# Mutating a minibinder against a Pseudomonas DUF6966 protein

The binder covered a surface of the Pseudomonas DUF6966 domain-containing protein made up of a glycine-rich loop, a short helical segment with the loop beyond it, and a helix bearing exposed aspartates and a tyrosine.

Target sequence: MNNYESAVLVLEEMATLLDMAGIRDWAEGLRRVGSYSESEATVLYSAVLRMYGGSGSLSDIVLYHDGKLLKAENDRFDELRSKLYLICR

Starting binder, a helical design of 67 residues: SEEAREYNYERFERHAPAFRERVEALRKSGELTPAVLRRQIRDLLATLGPTTRRLFKEDYPDYWRAR

Structure prediction before any mutation:
């Protein structure tokens, strides 16, 4: 599986986790970026990288449901977040 | 919140030892230049939120200053 295909799959799994936590704006954003075609992969990678780093960024997200921290989902999200960065850098 | 802080501390405790292992491996192989170290630090910190980054900077100031 090439980097583009991997990034698209990671983006969708992260978006699913964000939906579970009710963070709809981020889920929509990740899915939008994931809809770039393979010929647009460089655009996809750049768009992803701009989401990292700052306060309120993708890097800063913690997943909750009804005020309760979703431990397993957060661990998976953290793993995916690290993988996605390395794919796109 | 208090749960978020605790979770971010757990993220730090998970990532910091792995980072130290990665840097040490690069040093032993002769591949650790200042540019390589800066890249490793940048990649680690990019995936961490501001709270976790602050903990890393406070506990490992020498890595941060190697930039």
């Amino acid at each position: 599986m090439n980097n583009y295909e991997s990034a698209v799959l990671v983006l969708e799994e992260m978006a699913t986790l964000l939906d579970m936590a009710g963070i709809r704006d981020w889920a929509e954003g990740l899915r939008r970026v994931g809809s770039y075609s393979e010929s647009e992969a460089t655009v996809l990678y750049s768009a992803v990288l701009r989401m990292y780093g700052g306060s309120g960024s993708l890097s800063d997200i913690v997943l909750y449901h009804d005020g309760k921290l979703l431990k397993a989902e957060n661990d998976r999200f953290d793993e995916l977040r690290s993988k996605l960065y390395l794919i796109c850098r | 919140s208090e749960e978020a802080r605790e979770y971010n501390y757990e993220r730090f405790e998970r990532h910091a030892p792995a980072f130290r292992e990665r840097v040490e491996a690069l040093r032993k192989s002769g591949e650790l230049t200042p540019a390589v170290l800066r890249r490793q630090i940048r990649d680690l910190l990019a995936t961490l939120g501001p709270t976790t980054r602050r903990l890393f900077k406070e506990d490992y100031p020498d890595y941060w200053r190697a930039r």

All structures and shifts in binding were computed, and none was checked by experiment. Each mutant was compared with its parent, the best design at that point.

## 1. Y7P and R53L

Y7P with R53L was predicted to diminish binding sharply, and the mutant could not be placed reliably. Binder Y7 had lain against target L69, K71 and N74, hydrogen-bonding to N74 and D75, while binder R53 had bonded to the target's G53 backbone. Neither replacement could make those side-chain bonds, and proline probably distorted helix 1.

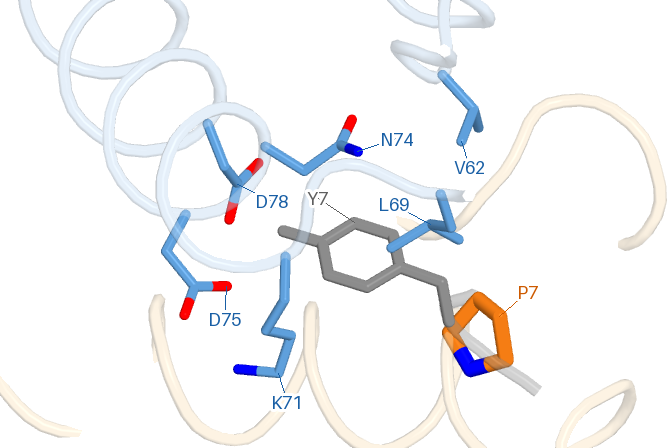
Y7P laid onto the parent's pose, with the old side chain gray, the new one orange, and target residues including L69, K71, N74 and D75 blue. Here and below, any dashes link polar atoms that lie close in one sampled model; the discussion ignores those that don't recur across predictions.

## 2. A4M, Y7R and P50H

A4M, Y7R and P50H together underperformed in silico, with no dependable pose. Binder A4 had made a backbone hydrogen bond to target Y64, and binder P50 had rested on target G54, S55 and D60. Arginine at position 7 may have been uncomfortable beside target K71.

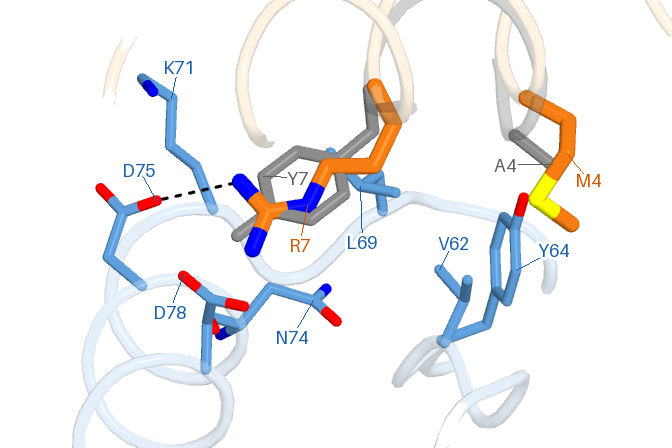
Y7R and A4M near target Y64, L69, K71 and D75.

## 3. A4V, Y7Q and H15R

A4V, Y7Q and H15R were expected to hurt badly. The binding geometry was uncertain, but glutamine presumably lacked the flat surface that binder Y7 had offered target L69. The histidine that had hydrogen-bonded to target D78 was also gone.

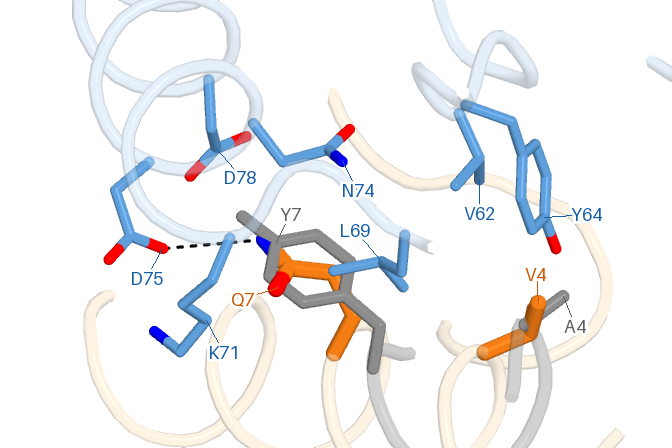
Y7Q and A4V near target Y64, L69, N74 and D75.

## 4. D43P, A46G and L48V

D43P, A46G and L48V were predicted to be strongly deleterious, and no convincing complex emerged. Binder D43 had hydrogen-bonded to target Y85 and paired with target R89. Binder A46 had contacted target Y85 and S59, and binder L48 had grazed that serine. Proline and glycine probably both destabilized helix 2.

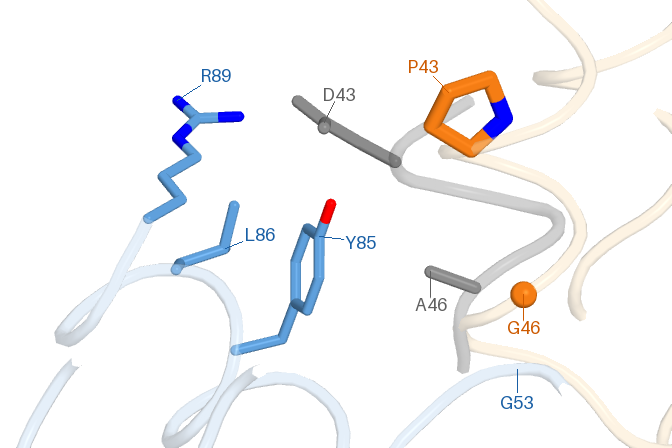
A46G and D43P near target G53, Y85 and R89.

## 5. R11W and G49Q

R11W with G49Q underperformed severely in silico, leaving the pose unresolved. Tryptophan could not reproduce binder R11's salt bridge to target D78. Binder G49 had bonded backbone to backbone with target S59, a close approach that glutamine may have obstructed.

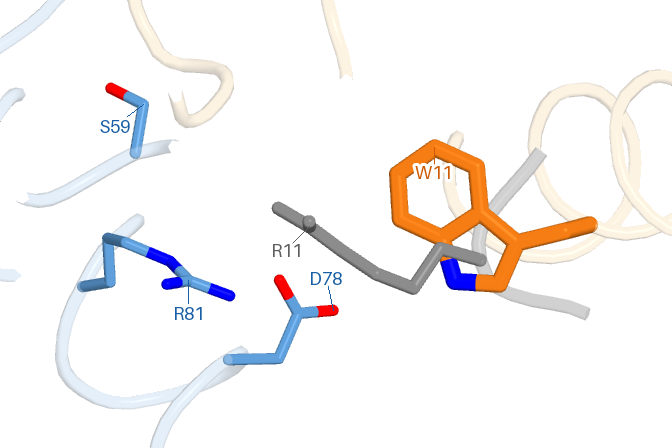
R11W laid onto the parent's pose beside target S59, D78 and R81.

## 6. A4I and H15N

A4I and H15N were predicted to diminish binding greatly. Without a trustworthy pose, the cause was unclear. Asparagine may have fallen short of target D78, binder H15's former partner, or isoleucine may have crowded target Y64.

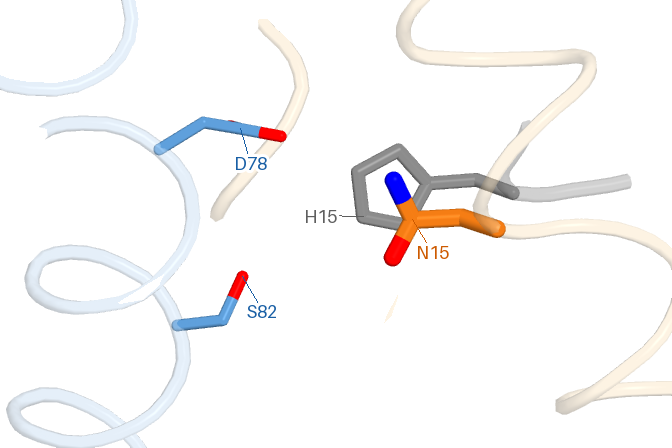
H15N near target D78 and S82.

## 7. A4P and R42P

A4P with R42P was expected to hurt greatly, and the model found no reliable placement. Proline lacks an amide hydrogen, which may have cost binder A4's backbone bond to target Y64. Binder R42 had only brushed target Y85, so any harm there more likely came from disrupting helix 2.

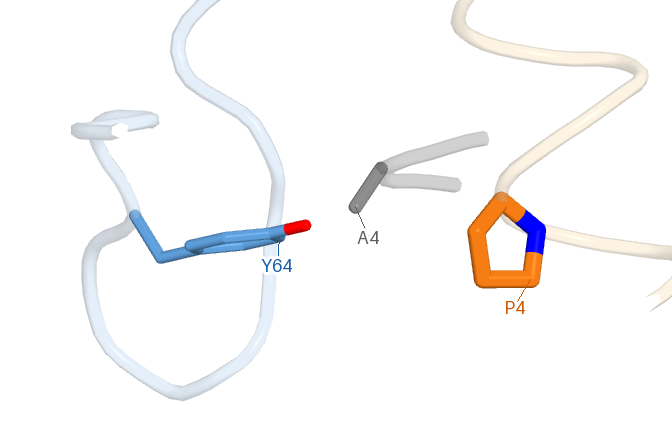
A4P laid onto the parent's pose beside target Y64.

## 8. E3Y and N8I

E3Y and N8I were predicted to be highly deleterious, giving no well-defined complex. Binder E3 had leaned on target L69, and binder N8 had skimmed target V62. These modest contacts did not explain so large an effect.

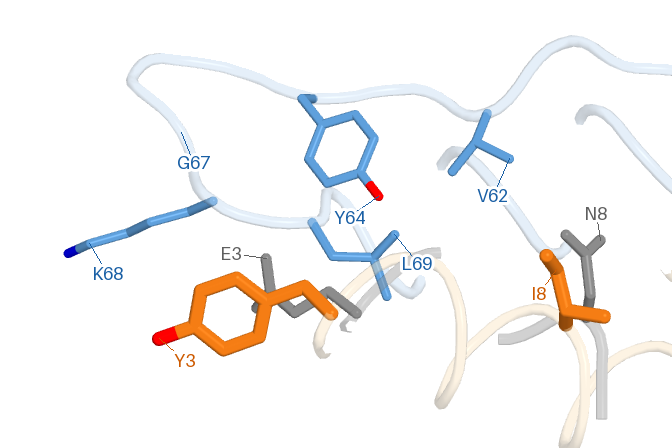
E3Y and N8I near target V62, Y64 and L69.

## 9. Y9R, R11Q and T47I

Y9R, R11Q and T47I underperformed in silico. Binder Q11 hydrogen-bonded to target D78 but lost the salt bridge and the bond to target S59, and binder Y7 lost its bonds to target D75. Binder I47 traded target Y52 for S82, keeping Y85. Position 9 had no stable contact either way.

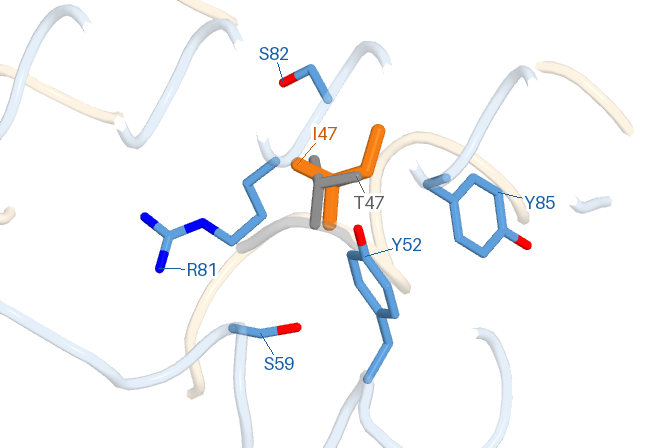
T47I near target Y52, S82 and Y85.

## 10. T47I and R53K

T47I with R53K was predicted to boost binding greatly, and this mutant became the parent. Binder I47 again settled against target S82 and Y85, now with binder R11 intact, while binder K53 lost the bond to target G53. Better nonpolar packing against the tyrosine ring was a plausible cause, although neither mutation was tested alone.

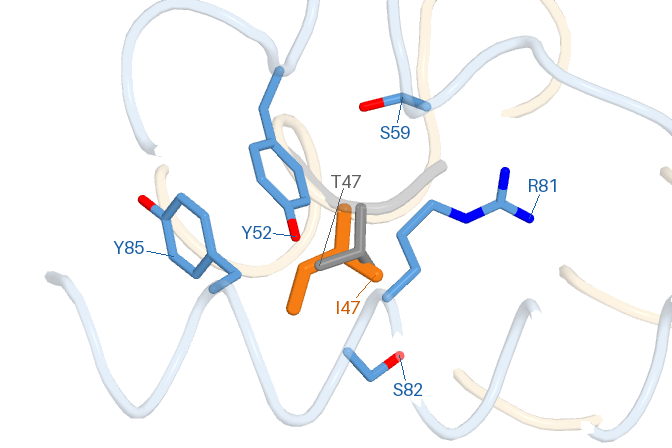
T47I beside target Y52, R81, S82 and Y85.

## 11. R20L, I47L and G49S

R20L, I47L and G49S outperformed the parent in silico, and all were carried forward. Binder L47 kept target S82 and Y85, binder S49 only grazed target S59, and position 20 remained without a stable contact. Binder A46 gained contact with target Y52, and binder K53 bonded to the target's G53 backbone, suggesting a subtly improved fit.

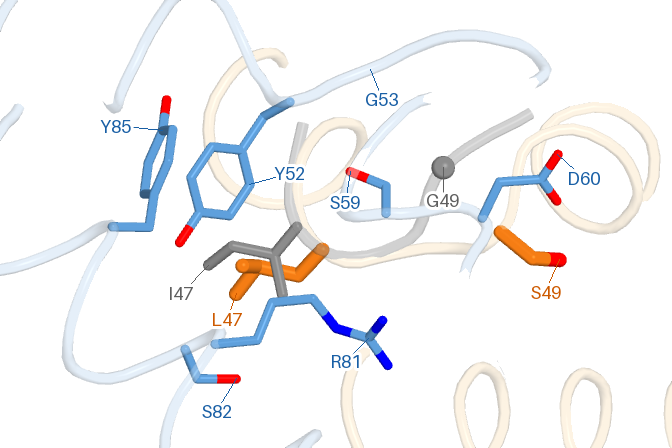
I47L and G49S near target Y52, S59, S82 and Y85.

## 12. K28A, P50S and K53R

K28A, P50S and K53R were predicted to be neutral together and were not kept. Binder S50 replaced proline's packing with hydrogen bonds to target D60, perhaps an even exchange. Binder R53 retained the bond to target G53, and position 28 made no lasting contact.

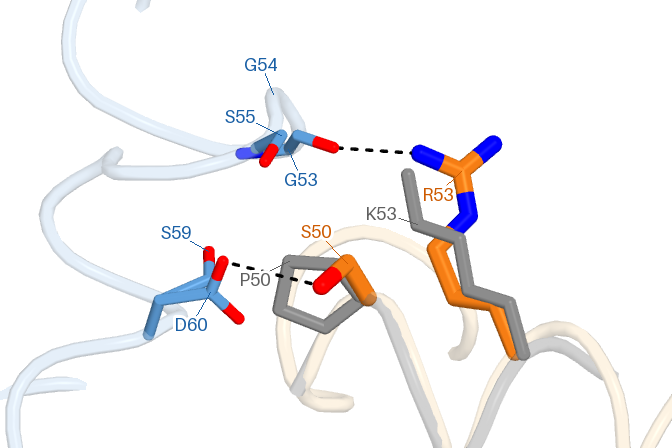
P50S and K53R near target G53, G54, S55 and D60.

## 13. P50S and R67Q

P50S with R67Q was expected neither to help nor to hurt, so the parent stayed. Binder S50 again bonded to target D60 through both backbone and hydroxyl, while the terminal residue 67 did not engage the target.

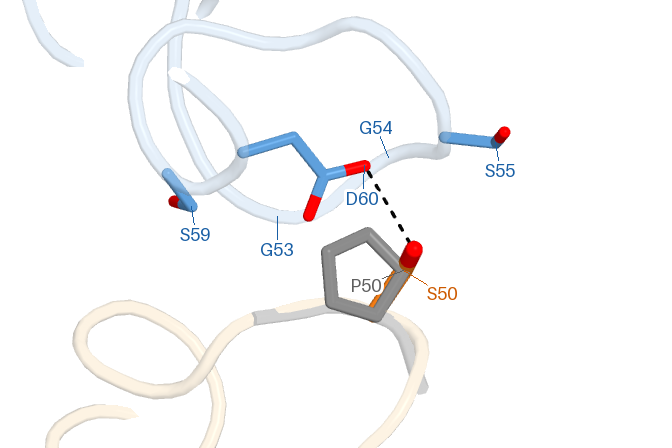
P50S near target G54, S55 and D60.

## 14. E10R, R14Q and K53I

E10R, R14Q and K53I were predicted to diminish binding steeply. Binder R10 paired with target D75 but faced a like charge in target K71, previously the glutamate's partner. Binder Q14 lost salt bridges to target D75 and D78, and binder I53 lost the bond to target G53. Contacts of binder S1 and Y7 also changed, so the new ion pair apparently could not offset the wider disruption.

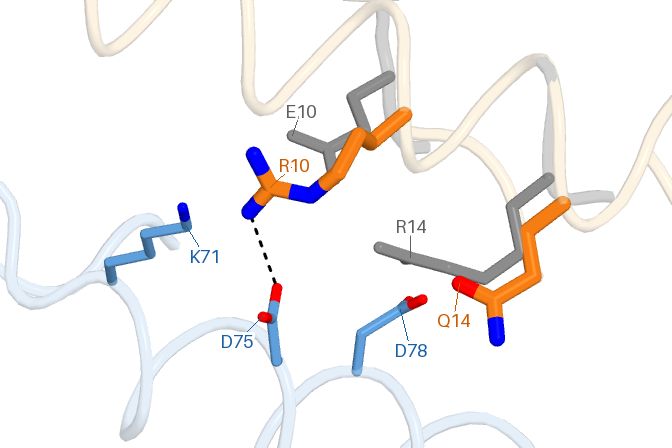
E10R and R14Q near target K71, D75 and D78.

## 15. Y9V and K53R

Y9V with K53R roughly matched the parent in silico and was set aside. Binder position 9 still lacked a stable contact, and arginine bonded to the target's G53 backbone much as lysine had. Binder P50 merely swapped target S55 for S59.

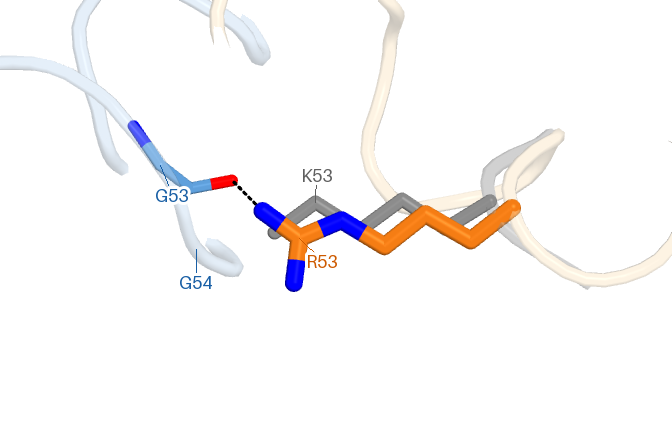
K53R near target G53 and G54.

## 16. L47V, L48H and P50L

L47V, L48H and P50L were expected to hurt severely. The shorter binder V47 touched target Y52 and Y85, as threonine once had, and binder A46 lost its contact with target Y52. Binder L50 made only a backbone bond to target D60, and binder H48 stayed marginal. Poorer packing was a reasonable inference.

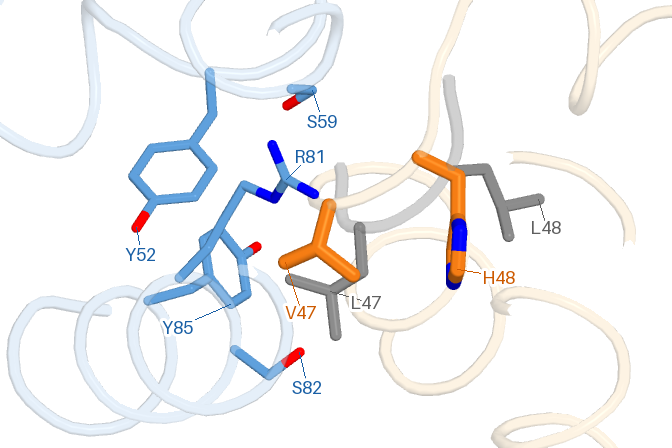
L47V and L48H near target Y52, S59, S82 and Y85.

## 17. N8R and R11Q

N8R with R11Q was predicted to be strongly deleterious. Binder R8 gained a salt bridge to target D60, but binder Q11 lost the one to target D78. As in mutant 9, binder Y7 also lost its bonds to target D75, suggesting that R11 helped seat helix 1.

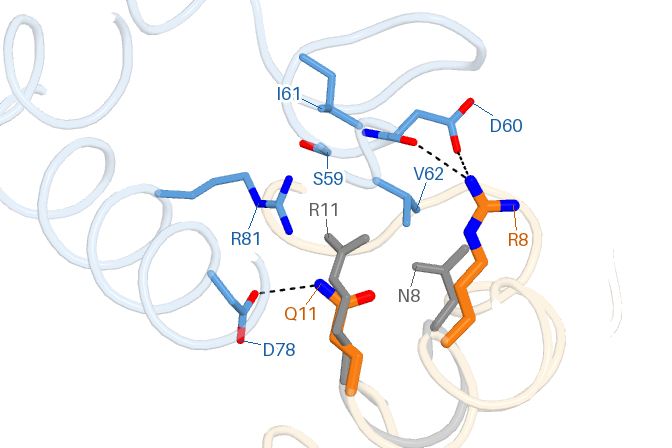
R11Q and N8R near target S59, D60, D78 and R81.

## 18. P50S, T52G and K53R

P50S, T52G and K53R were predicted to boost binding and were kept. Binder S50 bonded to target D60, while binder R53 now lay against target G53 and bonded to the backbones of target G53 and G54. Binder G52 made no stable contact. Because P50S and K53R had appeared in the neutral mutant 12, the glycine may have let helix 3 adjust, though it was never tested alone.

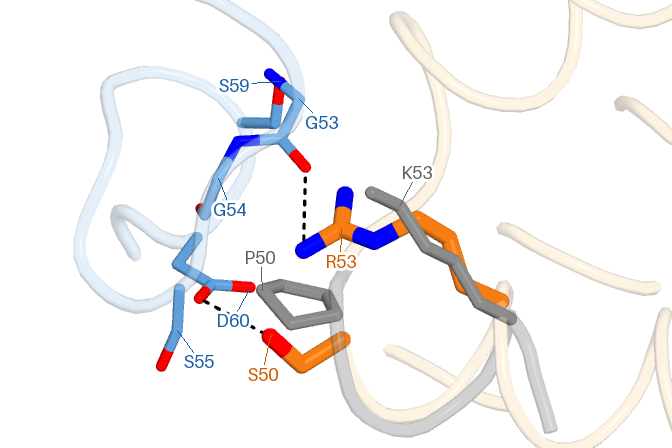
P50S and K53R beside target G53, G54, S59 and D60.

## The final design

Mutant 18 was the best overall and far outperformed the start in silico. It carried R20L, T47L, G49S, P50S and T52G, with arginine restored at position 53.

Final sequence: SEEAREYNYERFERHAPAFLERVEALRKSGELTPAVLRRQIRDLLALLSSTGRRLFKEDYPDYWRAR

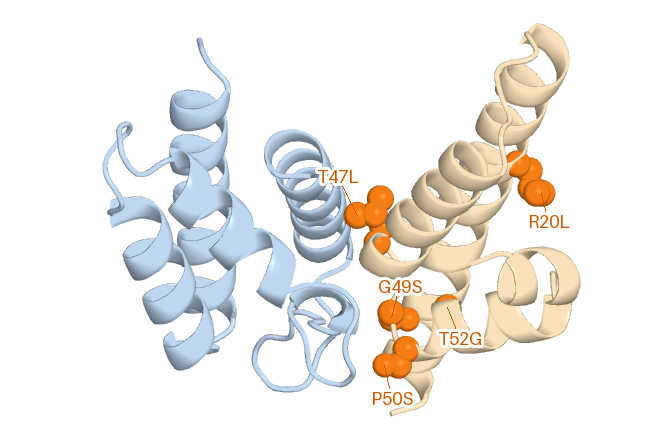
The final complex, with the target pale blue, the binder pale orange, and side chains that differ from the start as orange spheres.

## What this target wants

On binder helix 1, the predictions favored a tyrosine at position 7, with its ring against target L69, K71 and N74 and a hydrogen bond to target D75. They favored arginines at 11 and 14 for the acidic patch of target D75 and D78, supported by binder H15 and by binder E10 opposite target K71.

On helix 2, the favored arrangement was an aspartate at 43 for target Y85 and R89, a small alanine at 46, and leucine at 47 against target S82 and Y85. On helix 3, either proline or serine served at 50, and either arginine or lysine could reach the target's glycine-rich loop from 53. The best combination had serine and arginine, with glycine at 52.

The predictions argued against prolines within helices 1 and 2, replacing binder Y7, and neutralizing binder R11 or R14, even when another salt bridge formed nearby. Because every mutant combined mutations, these preferences remained inferences.